The target was a lipocalin-like domain-containing protein from Sphingobacterium.

Target sequence: MRSISKLLTCLACFVCAGCSKETSNQNRYLEGSYSGKFIVNYKNQDQTFTGDVTVRFKADSFFCTANKNRFPAGGSGTYKIVGDQIIFKDKNIWTADFDWALILNYDYTYSFDGKDLNLSKAPYQNNSYIYKLTKD

Starting minibinder sequence: SFKGLSAKELRQVLKDFLAKVKREIAGGTIDVSASYPYIDEMAYYWYHNISSSISKDDENFKALSATFVRLQELLKAQQ

All structures and effects on binding were computed rather than measured, with each verdict resting on how a structure prediction model scored the interface.

The first step made the substitutions Tyr44Ile+Phe68Leu in the starting design, which served as the current lead. Binder Tyr44, on helix 2, had rested against target Tyr124 and Gln125 and hydrogen-bonded to Asn127, while binder Phe68, on helix 3, had touched target Ala96 and Trp100. The variant was inferior by the score and was dropped. It could not be placed reliably on the target, and neither substitution could be blamed alone.

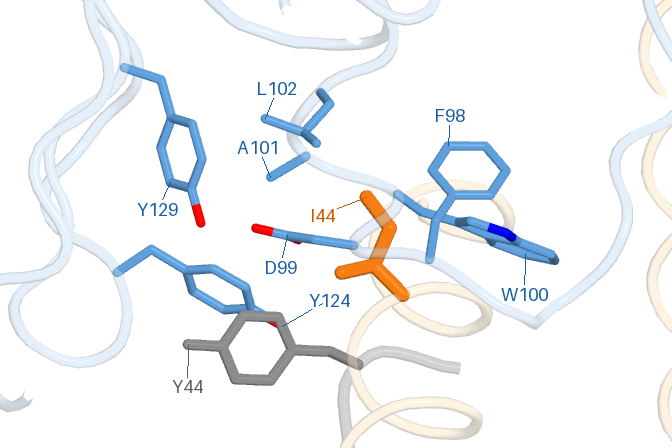
Tyr44Ile overlaid on the current lead's pose, with the old side chain gray, the new one orange, and target residues including Trp100, Ala101 and Tyr124 blue. The close-ups each come from a single predicted structure, whose polar contacts are dashed; only those that persist from model to model count as bonds in the text.

Step 2 introduced Asp40Gly+Tyr44Asp on helix 2, where Asp40 had leaned on target Tyr106 and Tyr44 had met target Tyr124, Gln125 and Asn127. By the score, this pair was inferior to the current lead. Its binding mode was uncertain. Glycine may have loosened the helix, or aspartate may have been too short and polar to replace a ring.

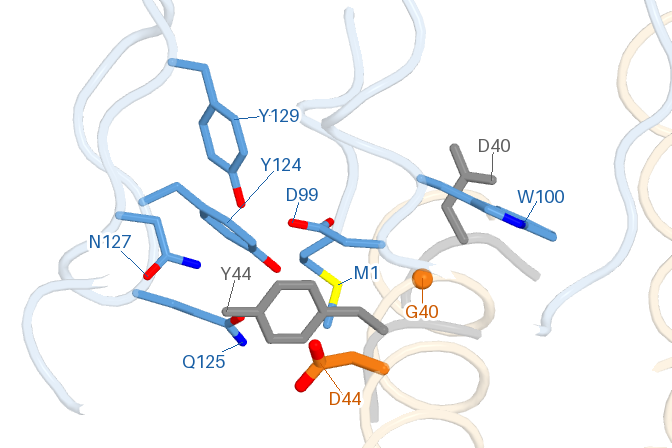
Asp40Gly+Tyr44Asp, with target Trp100, Tyr124, Gln125 and Asn127.

In step 3, Gln72Trp replaced a helix 3 glutamine that had contacted target Ile93, Trp94 and Trp100 and hydrogen-bonded to the Trp94 backbone. The score rated it inferior, and no dependable complex emerged. The bulky indole probably could not reproduce the amide's bond to the target loop.

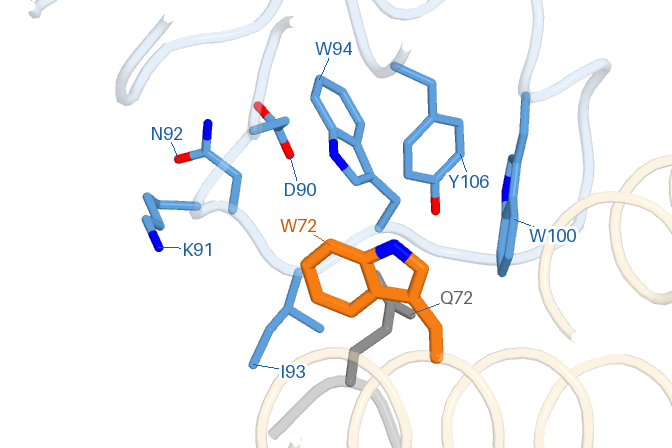
Gln72Trp, with target Ile93, Trp94 and Trp100.

Step 4 tested Lys76Arg on helix 3. The lysine had formed a salt bridge with target Asp90, hydrogen-bonded to the backbones of Asp90 and Asn92, and lain against Lys91 and Asn92. The variant scored about level with the current lead, which was retained. Arginine bonded to the backbone of target Lys91 and touched Lys91 and Ile93, apparently an even exchange along the same loop.

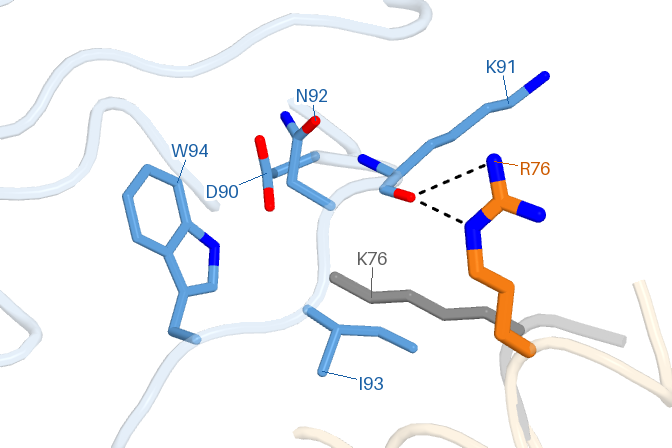
Lys76Arg, with the target stretch from Asp90 to Trp94.

Phe68Tyr, in step 5, added a hydroxyl to the binder ring that had sat against target Ala96 and Trp100. It proved inferior by the score. The prediction gave no trustworthy placement, but a longer side chain with a polar tip may have suited this nonpolar patch poorly.

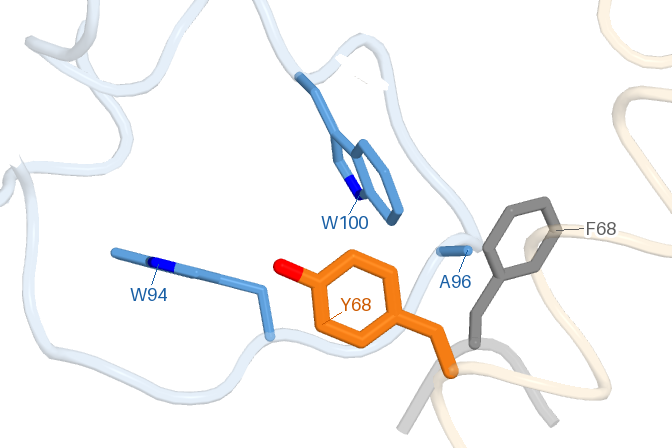
Phe68Tyr, with target Trp94, Ala96 and Trp100.

Step 6 applied Gln72Met to the glutamine bonded to the backbone of target Trp94. The result was inferior by the score, with the binder's position unresolved. Methionine is flexible and close to glutamine in size, which suggested that the missing amide mattered more than bulk.

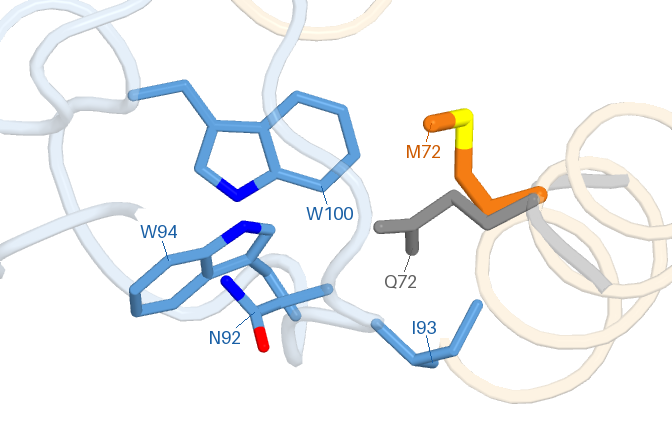
Gln72Met overlaid on the current lead's pose, with target Ile93, Trp94 and Trp100.

Step 7 combined Tyr47Val+Gln72Ile. Tyr47, on helix 2, had lain along target Asp97, Phe98 and Asp99, and Gln72 had engaged target Ile93, Trp94 and Trp100. The score marked the pair as inferior, and its contacts could not be read reliably. Short, branched side chains may have lacked both the ring's reach and the amide's bond, though the two effects were not separated.

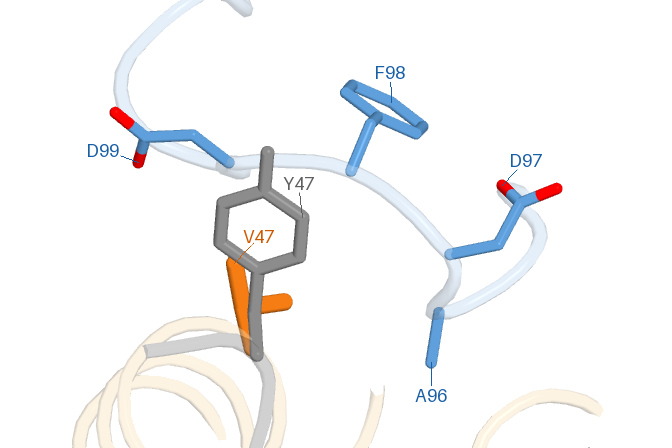
Tyr47Val overlaid on the current lead's pose, with target Asp97, Phe98 and Asp99.

In step 8, Tyr44His put a smaller ring where tyrosine had reached target Tyr124, Gln125 and Asn127. The score was essentially unchanged, and the substitution was not adopted. Histidine kept only the contact with target Tyr124, implying that the tyrosine's hydrogen bond contributed little.

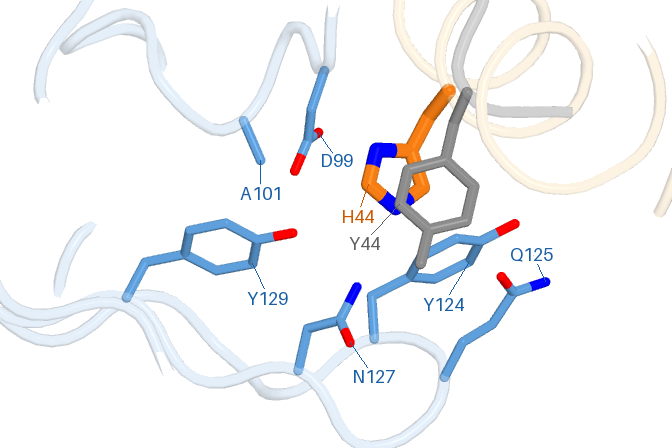
Tyr44His, with target Tyr124, Gln125 and Asn127.

Step 9 made His48Phe on helix 2, where histidine had touched target Tyr42 and Asp99. This variant was inferior by the score and had no well-defined docking. A purely nonpolar ring was plausibly a poorer neighbor for the target's aspartate than an imidazole capable of hydrogen bonding.

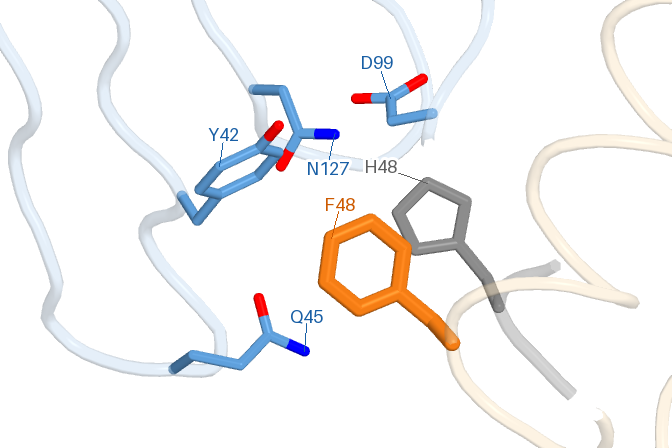
His48Phe, with target Tyr42 and Asp99.

Ala43Lys+Lys76Glu followed in step 10. Ala43, on helix 2, had sat against target Trp100, and Lys76 had paired with target Asp90 and contacted the adjoining loop. The combination came out inferior by the score, without a reliable model of the complex. Lysine may have crowded the tryptophan, or glutamate may have been repelled by the aspartate, but neither was tested alone.

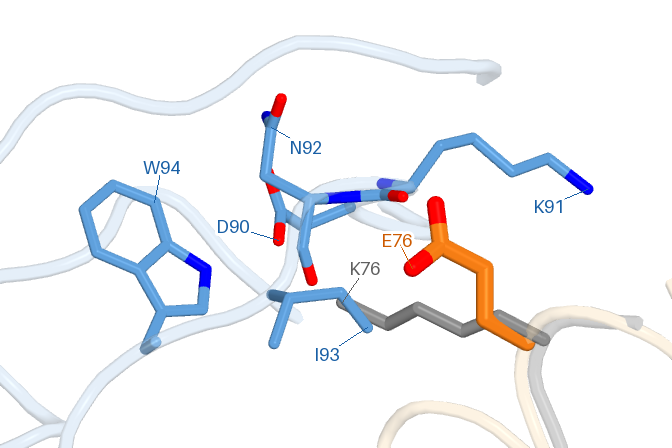
Lys76Glu overlaid on the current lead's pose, with target Asp90, Lys91 and Asn92.

Step 11 introduced Pro37Arg+Phe68Leu. Pro37, on helix 2, had only grazed target Tyr106, while Phe68 had covered target Ala96 and Trp100. The variant was far superior by the score and replaced the starting design as the current lead. Arg37 lay against target Tyr106 and formed a salt bridge with Asp107, and Leu68 stayed on target Trp100. Elsewhere, binder Phe61 gained target Ala96 and Asp97, and binder Tyr44 exchanged target Gln125 for Ala101. Binder Tyr36 left target Tyr106, and binder Trp46 lost its bond to the target Ala96 backbone. The new charge pair, the removal of a helical proline and a better fit around leucine could each have helped, so the gain belonged to the pair.

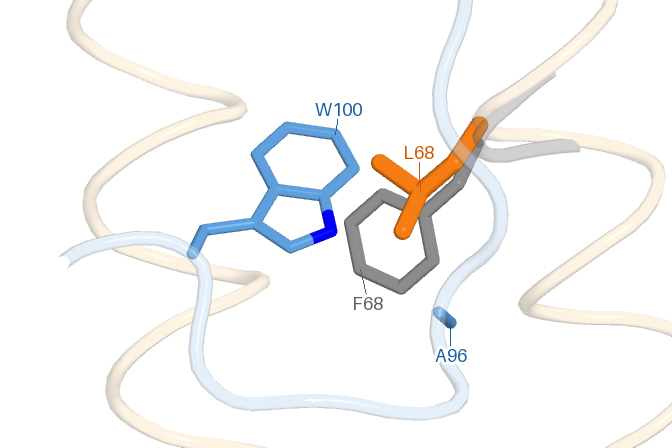
Phe68Leu, with target Ala96 and Trp100.

Step 12 made Tyr44Ile alone. In the current lead, Tyr44 had touched target Ala101 and Tyr124 and hydrogen-bonded to Asn127 and the Tyr124 backbone. Superior by the score, this variant became the current lead. Ile44 gave up those bonds and nestled among target Trp100, Ala101 and Tyr124. Target Tyr124 also gained a contact with binder His48 and a hydrogen bond with binder Asn49. A compact hydrophobic side chain probably fitted this nonpolar cluster better. The same substitution had been part of the inferior pair in step 1, which lacked only Arg37, so its benefit may have depended on that arginine.

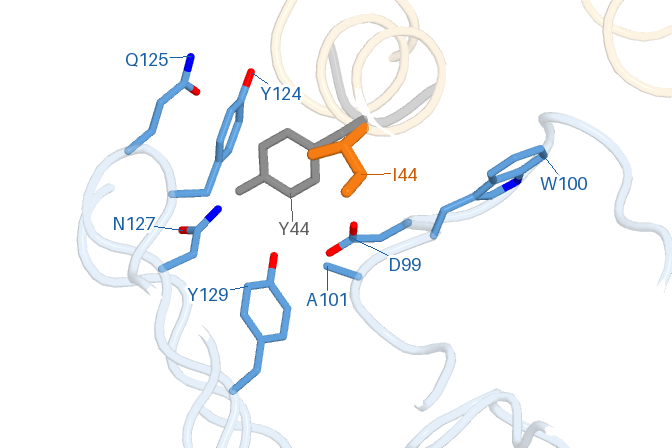
Tyr44Ile, with target Trp100, Ala101 and Tyr124.

In step 13, Phe61Leu trimmed a helix 3 residue that had contacted target Ala96 and Asp97. The score hardly moved, and the current lead stood. Leu61 kept only target Ala96, against which binder Ser65 and Leu68 now also packed, perhaps compensating for the lost ring.

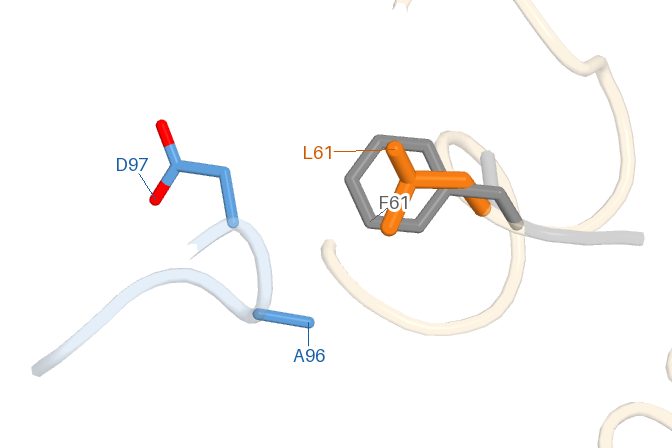
Phe61Leu, with target Ala96 and Asp97.

Step 14 tested Val69Leu+Lys76Glu on helix 3. Val69 had rested on target Thr95, and Lys76 by then had only a hydrogen bond to the target Lys91 backbone. The pair was comparable by the score and was not carried forward. Both new side chains merely brushed target Ile93. Binder Ser65 lost its bond to the target Ala96 backbone, and binder Leu68 parted from target Trp100. The contacts did not explain why these losses cost so little.

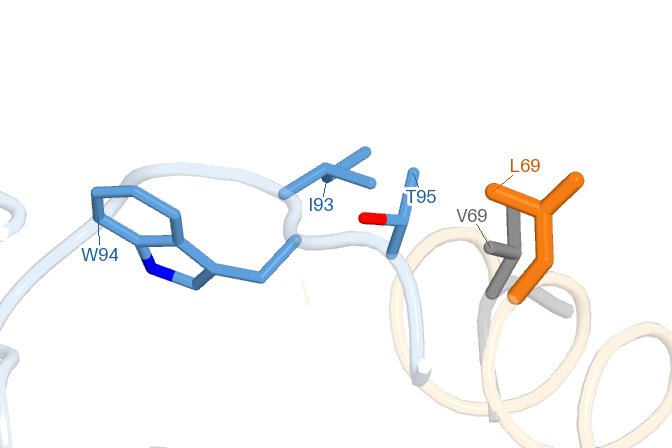
Val69Leu, with target Ile93, Trp94 and Thr95.

Step 15 made Arg37Trp+Gln72Trp, replacing the arginine that had engaged target Tyr106 and Asp107 and the glutamine bonded to target Trp94. By the score it was far inferior, and no credible arrangement of the two proteins emerged. Tryptophan could not supply the salt bridge, and Gln72Trp had already been unfavorable alone, so both may have contributed.

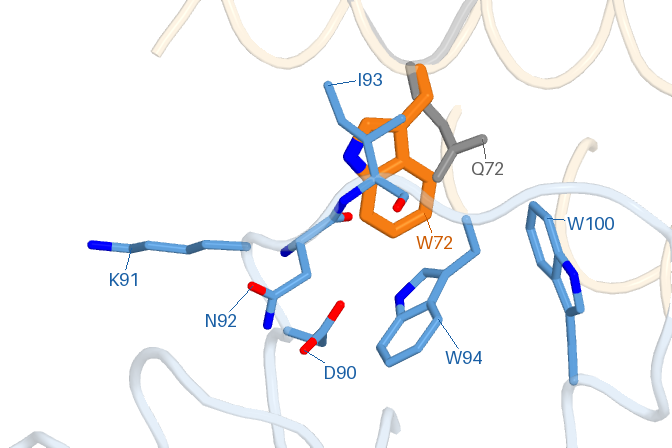
Gln72Trp overlaid on the current lead's pose, with target Ile93, Trp94 and Trp100.

Gln72Met+Glu73Arg, in step 16, altered neighbors on helix 3. Gln72 had touched target Ile93, Trp94 and Trp100 and bonded to the Trp94 backbone, whereas Glu73 had scarcely reached target Ile93. The score judged the pair far inferior. Met72 retained only target Trp100, Arg73 settled against target Ile93, and binder Phe61 lost target Ala96. Loss of the backbone bond was the likeliest cause, in line with step 6, although a cost from Arg73 could not be excluded.

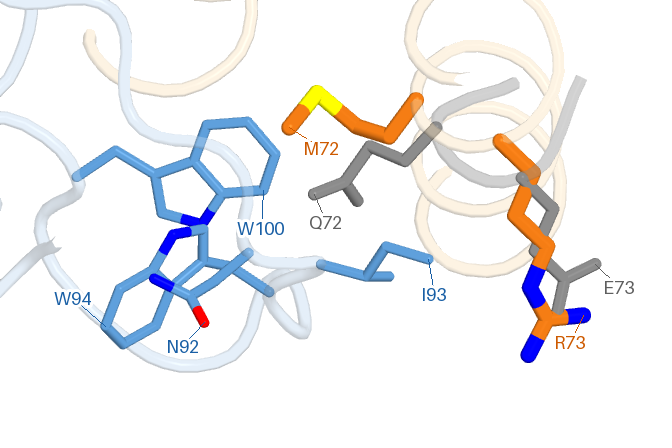
Gln72Met+Glu73Arg, with target Ile93, Trp94 and Trp100.

Step 17 introduced Gln72Phe+Lys76Trp, whose original side chains had hydrogen-bonded to the target backbone at Trp94 and Lys91, respectively. The variant was far inferior by the score, and its placement was doubtful. The large rings may have crowded the loop while leaving its backbone without polar partners.

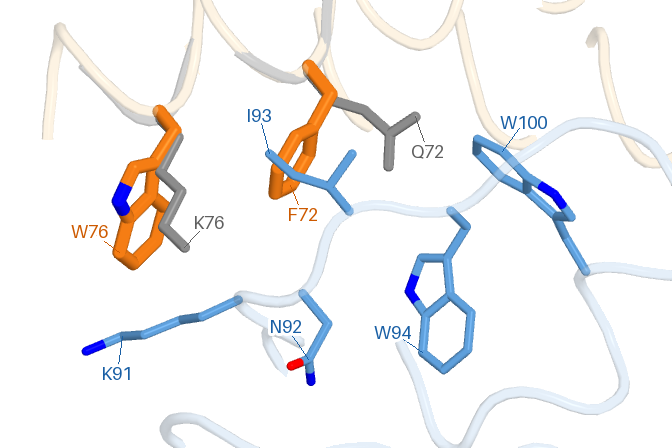
Gln72Phe+Lys76Trp overlaid on the current lead's pose, with target Lys91, Ile93, Trp94 and Trp100.

In step 18, Phe61Tyr added a hydroxyl to the ring beside target Ala96 and Asp97. It scored on a par with the current lead and was set aside. Tyr61 only skimmed those residues, while binder Leu68 gained target Ala96. Together with step 13, this suggested that exact packing at binder position 61 mattered little.

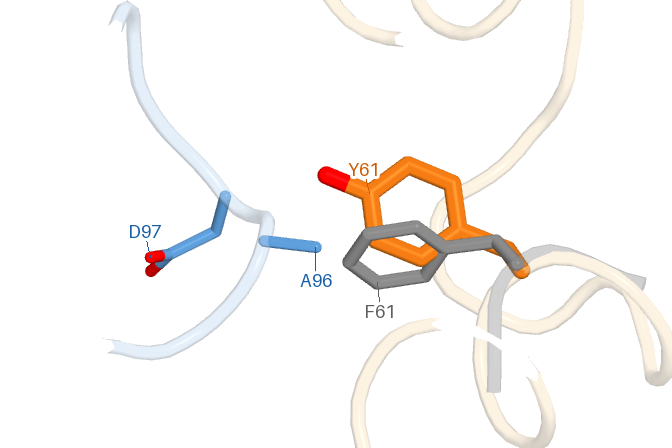
Phe61Tyr, with target Ala96 and Asp97.

Step 19 tested Gln72Val, shortening the side chain that had reached target Ile93, Trp100 and the Trp94 backbone. The outcome was far inferior by the score, with no convincing bound orientation. Valine presumably lacked both the length and the polar group needed to hold the loop.

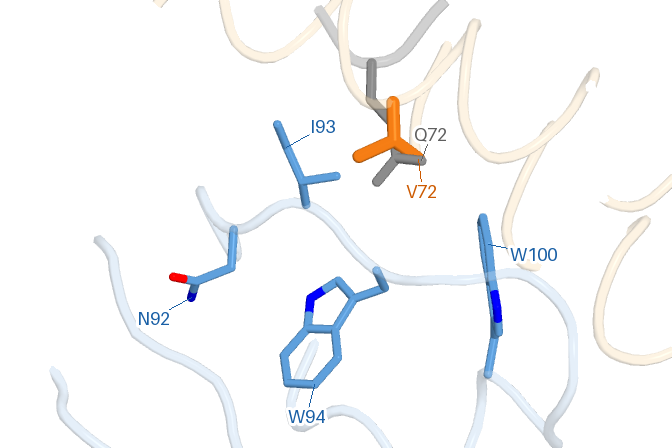
Gln72Val, with target Ile93, Trp94 and Trp100.

The best design overall was that of step 12, carrying Pro37Arg+Tyr44Ile+Phe68Leu. It was far superior to the starting design by the score, and its interface was predicted with confidence.

Final sequence: SFKGLSAKELRQVLKDFLAKVKREIAGGTIDVSASYRYIDEMAIYWYHNISSSISKDDENFKALSATLVRLQELLKAQQ

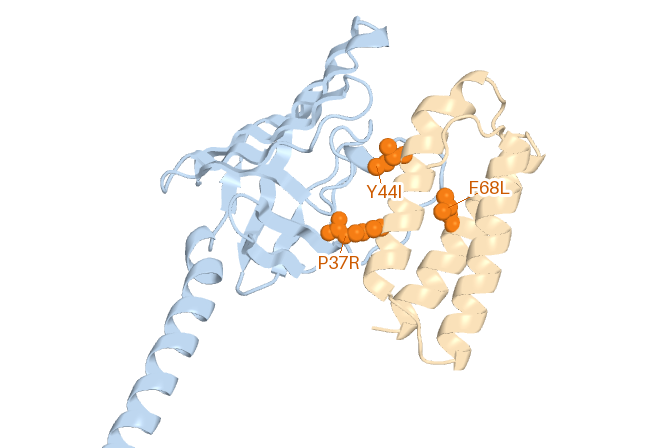
The whole final complex, with the target pale blue, the binder pale orange and the side chains that differ from the start as orange spheres.

Overall, the predictions favored a binder whose helices 2 and 3 set compact nonpolar side chains (Ala43, Ile44 and Leu68) against target Trp100, flanked by specific polar contacts. The clearest preference was for binder Gln72, whose amide bonded to the target Trp94 backbone, since every variant that replaced it was inferior. The favored design also placed binder Arg37 against target Tyr106 and Asp107, binder Tyr47 along target Phe98 and Asp99, and binder His48 in hydrogen bonds with target Asp99 and Tyr129. Binder position 61 tolerated leucine or tyrosine, and positions 69 and 76 allowed some variation without gain. The predictions disfavored nonpolar or aromatic residues at binder position 72 and, in the starting background, phenylalanine at 48 and tyrosine at 68. Tryptophan at 37 or 76, glycine at 40, lysine at 43, aspartate at 44 and valine at 47 appeared only in inferior pairs, so the case for avoiding each was less certain.